Researcher: The target is a cyanovirin-N domain-containing protein from Oscillatoriales, with this sequence: MNKMTKLGNILKKTMKLMSLLALIFSLYQFPALAGDFSKTCKNISLENETIVEAQCKRISGNFVPAAVNLNNCIENRNGGLRFGGDKFIFTCKPPLLYDETGLTASCRNYDGNYVPSLLNLDEGITNNDGLLECD

The starting binder is a nanobody, numbered sequentially along the chain: QVQLVESGGGLVQAGGSLRLSCAASRSISSDALMGWYRQAPGKQRELVADILFKSWTKYADSVKGRFTIARDNAKNTAYLQMNSLKPEDTAVYYCNAGNLFIDIPDLWGQGTQVTVSS

Backbone model:
Amino acid sequence: MNKMTKLGNILKKTMKLMSLLALIFSLYQFPALAGDFSKTCKNISLENETIVEAQCKRISGNFVPAAVNLNNCIENRNGGLRFGGDKFIFTCKPPLLYDETGLTASCRNYDGNYVPSLLNLDEGITNNDGLLECD
Amino acid sequence: QVQLVESGGGLVQAGGSLRLSCAASRSISSDALMGWYRQAPGKQRELVADILFKSWTKYADSVKGRFTIARDNAKNTAYLQMNSLKPEDTAVYYCNAGNLFIDIPDLWGQGTQVTVSS
């Protein structure tokens, strides 16, 4: 078992790891790749009430400017902020970030009353190779 | 109209512990931001820890792992547990309460002295 077998074993390990990662990704919808943008982004801020801006790490390792408009992916459902809809800004005031990832706002419920709400942005924003995207 | 009263300060040797309390004279909403700030002589007032709702907490880097903030809404009281105290923690500690969602002026306590001897 010589140098060629050692290289073949390394390649097999790499292929098995890639195959295992793909299987884990399929079974769990691997949440560390979906969401959790704050783990690979820094200098996170909320601009113009709806724009999350950050410096986000690419697969290459470089940080680049990135932004995402939360109004395109967050709704107010009966006073609660939720991913999967849009237009939250029209019925929520004022949006703020707490500790970079907590989107907080006072949102109008179905009774017409404004109630406090908080949404963890790491639950629905992903850094995709330096691009911030809603899931 | 709401008053914040700090207690639990004092003199303690390095490595010791203190628990600060901040009692509000009336109920404070669970959506209020409650926090502790400190000011040493000749320095600017700085955030030590704050808590939003029941469990969203933020700490200054210098106190992470040593200090814990909590709130007891039934008693209208916030607590700061300070462990492994250092001389650098010597300051007047102020309780603060505010509301992130409504433009209400911040409320401040009168402060409690913490002195950590070497």

How does it sit on the target?

Modeller: It has no reliably predicted position, so I can't assign it any contacts. Every structure we discuss, and every gain, loss or lack of change, is computed rather than measured.

Researcher: What happens with binder mutations D31R in CDR1 and F53M, K54S and W56F in CDR2?

Modeller: Predicted affinity is lower. The set reverses one charge, removes another and alters two aromatic side chains. With no settled binding mode before or after, none can be singled out.

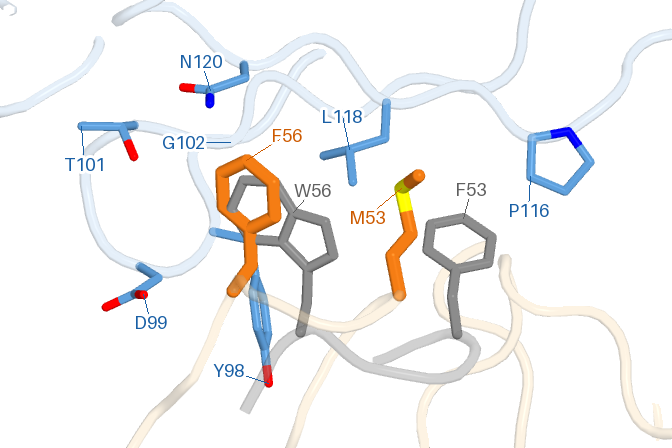
W56F and F53M near target Y98, P116 and L118, with old side chains gray, new ones orange and target residues blue. Here and below, any dashes link polar atoms that lie close in one sampled model; the text counts only contacts that most of the models share.

Researcher: And D50L alone, in CDR2 of the starting design?

Modeller: It is disfavored by the calculation. Leucine is similar in size to aspartate but lacks its charge and side-chain hydrogen bonding. That may matter, though the placement is too uncertain to show it.

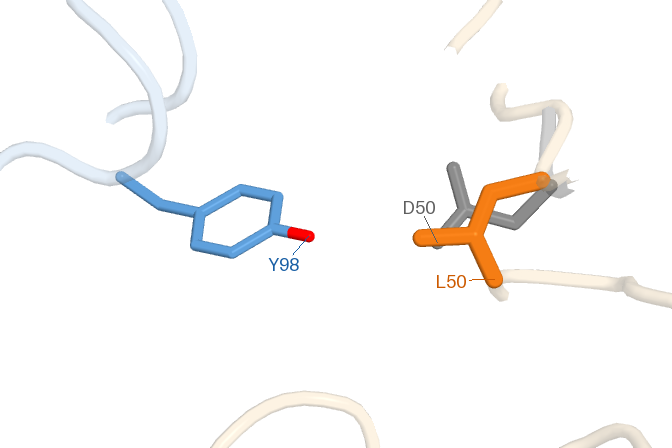
D50L beside target Y98, with the old binder superimposed on the new pose.

Researcher: What about L52S, in the same loop?

Modeller: That gives a predicted loss. A hydrophobic side chain becomes small and polar, but there are no dependable contacts to explain the result.

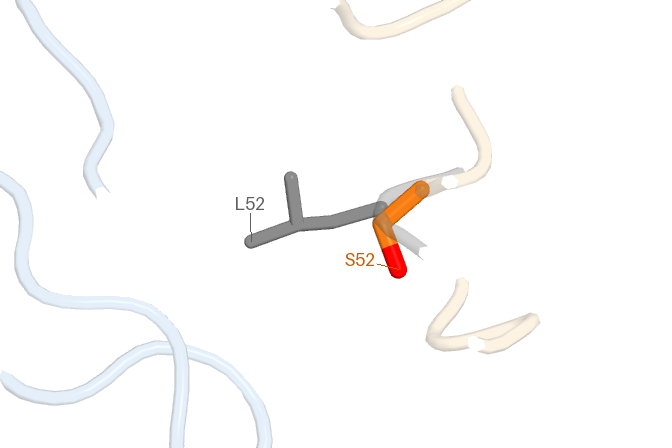
L52S, with the old binder superimposed on the new pose and no target residue near enough to draw.

Researcher: Suppose we combine D31E, D50S, L52G and W56F.

Modeller: The calculation disfavors the combination. It lengthens the acid in CDR1 and shrinks three CDR2 residues, perhaps removing useful packing surface. The binder still finds no definite position.

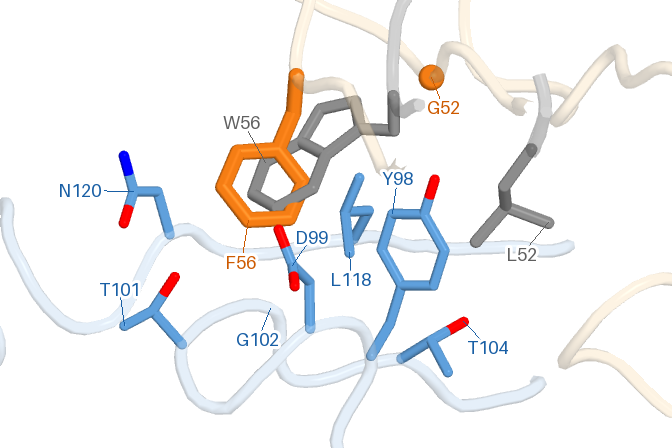
W56F and L52G near target Y98, T104, L118 and N120.

Researcher: How does K54E, a charge reversal in CDR2, fare?

Modeller: Predicted affinity is about unchanged, and the mutation is not kept. Charge here seems to matter little in this background, where neither version docks convincingly.

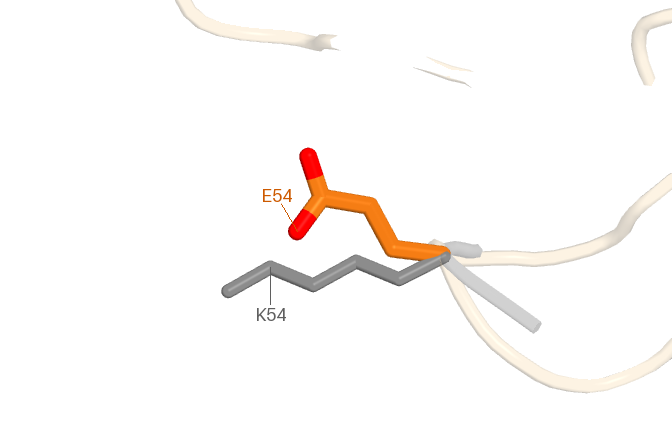
K54E, with no target residue within drawing distance.

Researcher: What about mutating all three loops, with D31Y, L33R, L52M and L100I?

Modeller: Predicted affinity is lower. CDR1 gains a ring and a positive charge, while the CDR2 and CDR3 swaps stay hydrophobic. No trustworthy interface emerges to separate their effects.

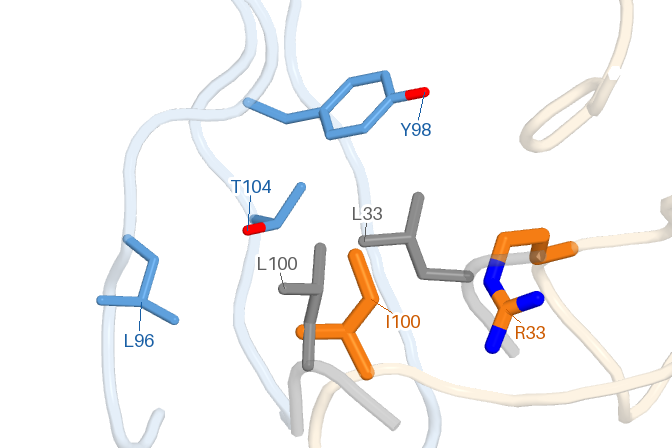
L100I and L33R with target L96, Y98 and T104.

Researcher: And D31T, L33K, K58V and L100K?

Modeller: They bring a predicted loss, so the start remains the working design. Two leucines become charged and a CDR2 lysine becomes hydrophobic, but with the pose unresolved, the cause is unclear.

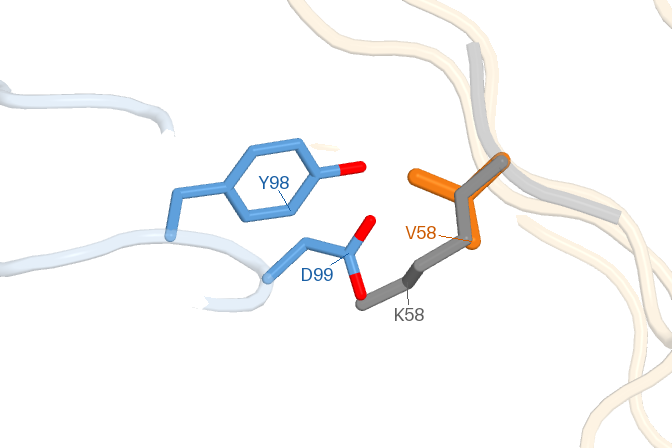
K58V near target Y98 and D99, with the old binder superimposed on the new pose.

Researcher: What does F101L do in CDR3?

Modeller: It is favored by the calculation and becomes the working design. There is now a well-defined pose, with binder L101 against the target's strand residues T104, A105 and P116. Leucine keeps the hydrophobic character of phenylalanine, and I infer that its smaller, branched shape fits this surface better than a flat ring.

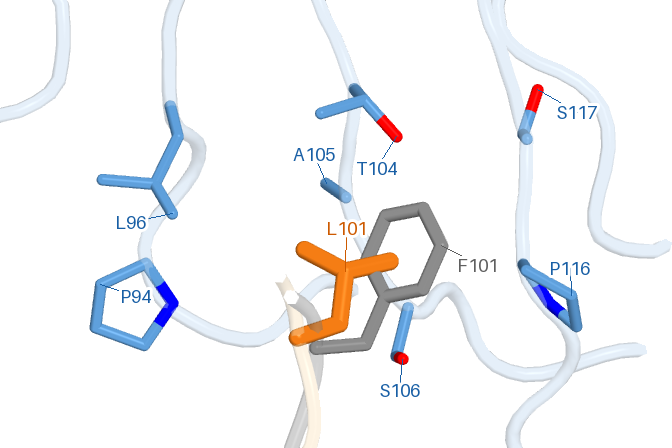
F101L among target residues including L96, T104, A105 and P116.

Researcher: With L101 in place, what about the same swap in CDR2, F53L?

Modeller: The result is a large predicted loss. Binder F53 rests on target P116 and L118, and with leucine the pose is no longer reliable. Aromatic rings often stack well on proline, so this version of the interface may depend on that support.

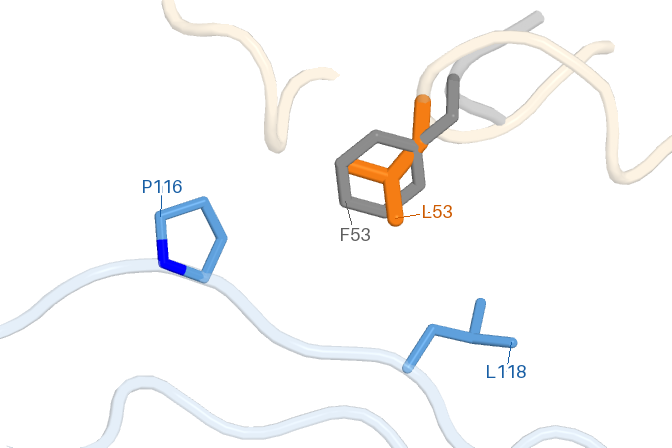
F53L beside target P116 and L118.

Researcher: How about D31Y, K54S, W56F and L101F together?

Modeller: Predicted affinity is far lower, and the placement becomes uncertain. In the working design, binder W56 lies against target Y98, G102, L118 and N120, with a backbone hydrogen bond to Y98. Binder D31 touches target P116, while K54 has no consistent partner. Shrinking W56 could cost packing, but the set also undoes the favorable F101L, which might be enough by itself.

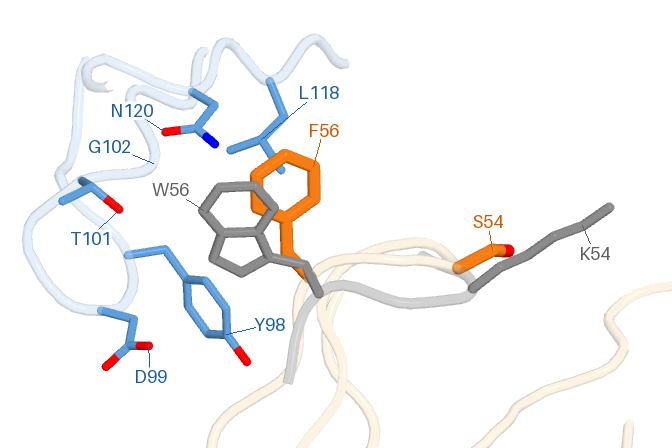
W56F and K54S near target Y98, G102, L118 and N120.

Researcher: What happens with D31F, L33Y, I51L and L52Y?

Modeller: The calculation strongly disfavors them. Beforehand, binder L33 and L52 both meet target Y98, with L52 also reaching L118. Binder I51 only grazes Y98, and D31 meets P116. Afterwards no clear pose survives. Three new rings may crowd the interface, though their individual effects are unknown.

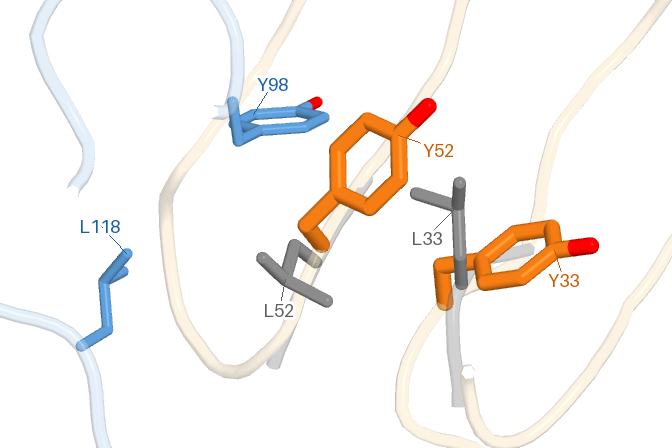
L52Y and L33Y near target Y98 and L118, with the variant superimposed on the earlier pose.

Researcher: And L52M by itself?

Modeller: Predicted affinity is much lower. Binder L52's contacts with target Y98 and L118 give way to an undefined binding mode. Methionine is also hydrophobic, but unbranched and more flexible, which suggests that shape matters here.

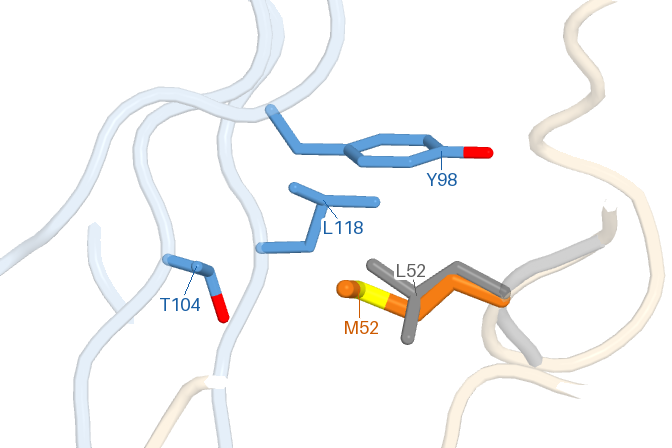
L52M with target Y98, T104 and L118.

Researcher: What about D31R alone?

Modeller: That is a large predicted loss, so the working design still carries only F101L. The short binder aspartate sits against target P116, whereas the arginine version cannot be placed reliably. The contacts don't tell us whether length or charge is responsible.

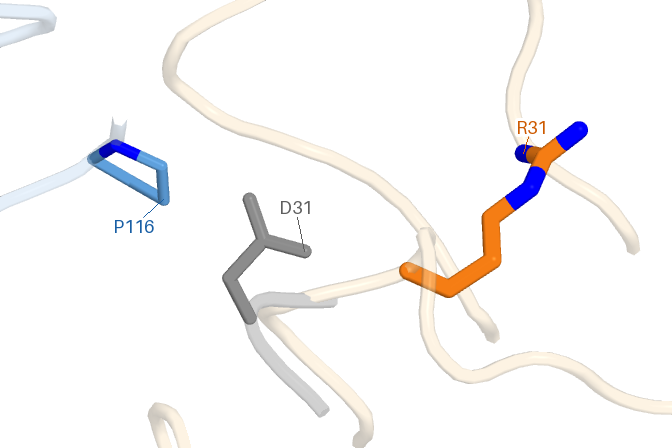
D31R beside target P116, with the variant superimposed on the earlier pose.

Researcher: Suppose D31R comes with A32N, L52Y and F53L.

Modeller: Predicted affinity is higher, and all four join the working design. Binder Y52 keeps leucine's contacts with target Y98 and L118, and adds packing and a hydrogen bond to T104. Binder L53 retains target P116 but not L118, and neither R31 nor N32 makes a lasting contact. Elsewhere, binder L100 picks up target L96, while binder L33 leaves Y98.

D31R and F53L are each strongly disfavored alone, as is the earlier set containing L52Y, so context matters. Perhaps a larger residue at 52 and a smaller one at 53 accommodate each other, but no design isolates that pair.

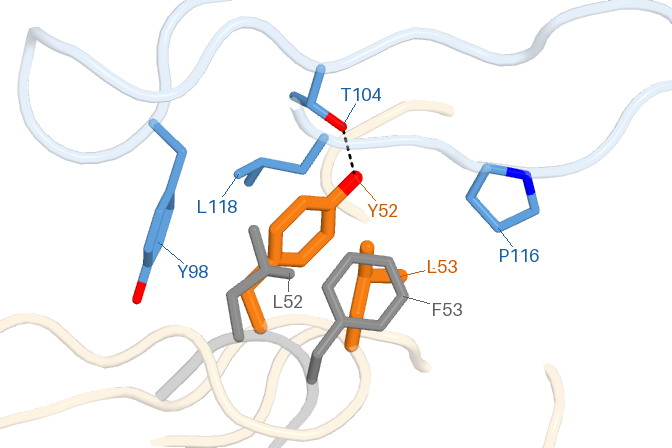
L52Y and F53L with target Y98, T104, P116 and L118.

Researcher: What does T57A do in CDR2 of that design?

Modeller: It gives a predicted gain and is kept. Threonine and alanine both only brush target Y98 and D99, and the contact changes lie elsewhere. Binder W56 gains packing and a hydrogen bond with target D99, and binder L33 returns to Y98, although binder K58 loses a backbone hydrogen bond to Y98. Removing threonine's branched side chain may let the loop settle differently.

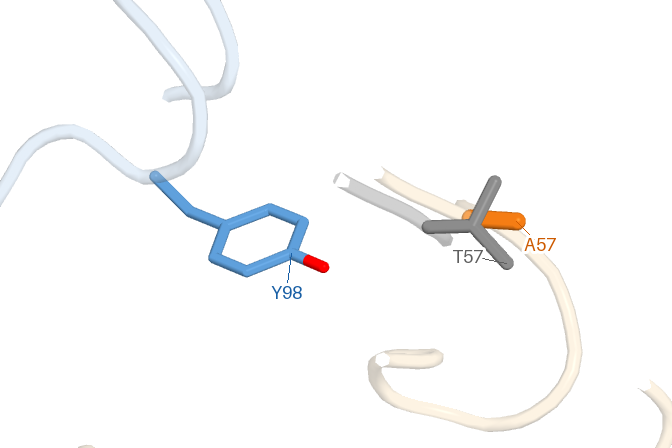
T57A beside target Y98.

Researcher: Which design is best overall?

Modeller: The one carrying D31R, A32N, L52Y, F53L, T57A and F101L. Its predicted affinity is far higher than the start's, and its interface is modelled with confidence. Its sequence is: QVQLVESGGGLVQAGGSLRLSCAASRSISSRNLMGWYRQAPGKQRELVADIYLKSWAKYADSVKGRFTIARDNAKNTAYLQMNSLKPEDTAVYYCNAGNLLIDIPDLWGQGTQVTVSS

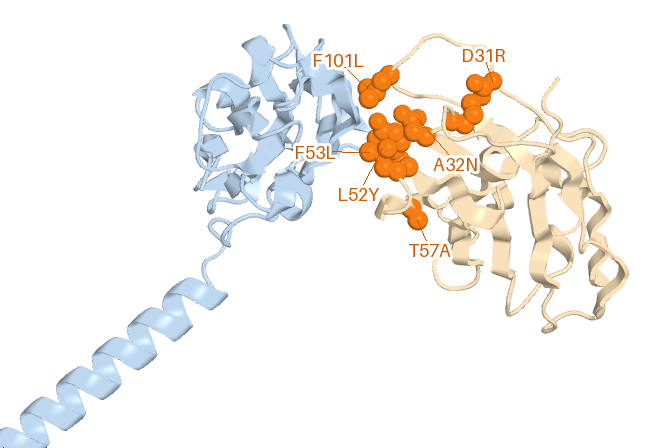
The final complex, with the target pale blue, the binder pale orange and side chains that differ from the start as orange spheres.

Researcher: So what does this target want from a binder?

Modeller: The predictions favor hydrophobic cover over the target's strands, centered on Y98 and supported by hydrogen bonds. Binder L33, D50, Y52, W56, K58 and L100 all gather on that tyrosine. The favored binder has an aspartate at 50 to hydrogen bond with it, a tyrosine at 52 to reach target T104, and a broad tryptophan at 56 spanning target Y98, D99, G102, L118 and N120. At 101, leucine is preferred to phenylalanine and covers target L96, T104, A105 and P116. Position 53 supplies a hydrophobic contact to P116, and at 57 alanine is preferred to threonine.

The calculation disfavors leucine at 50 and serine or methionine at 52. Sets that shrink W56 or put a positive charge at 33 also lose, though those mutations are never isolated. Avoid treating mutations as additive: R31 and L53 are favored only in the company of N32 and Y52.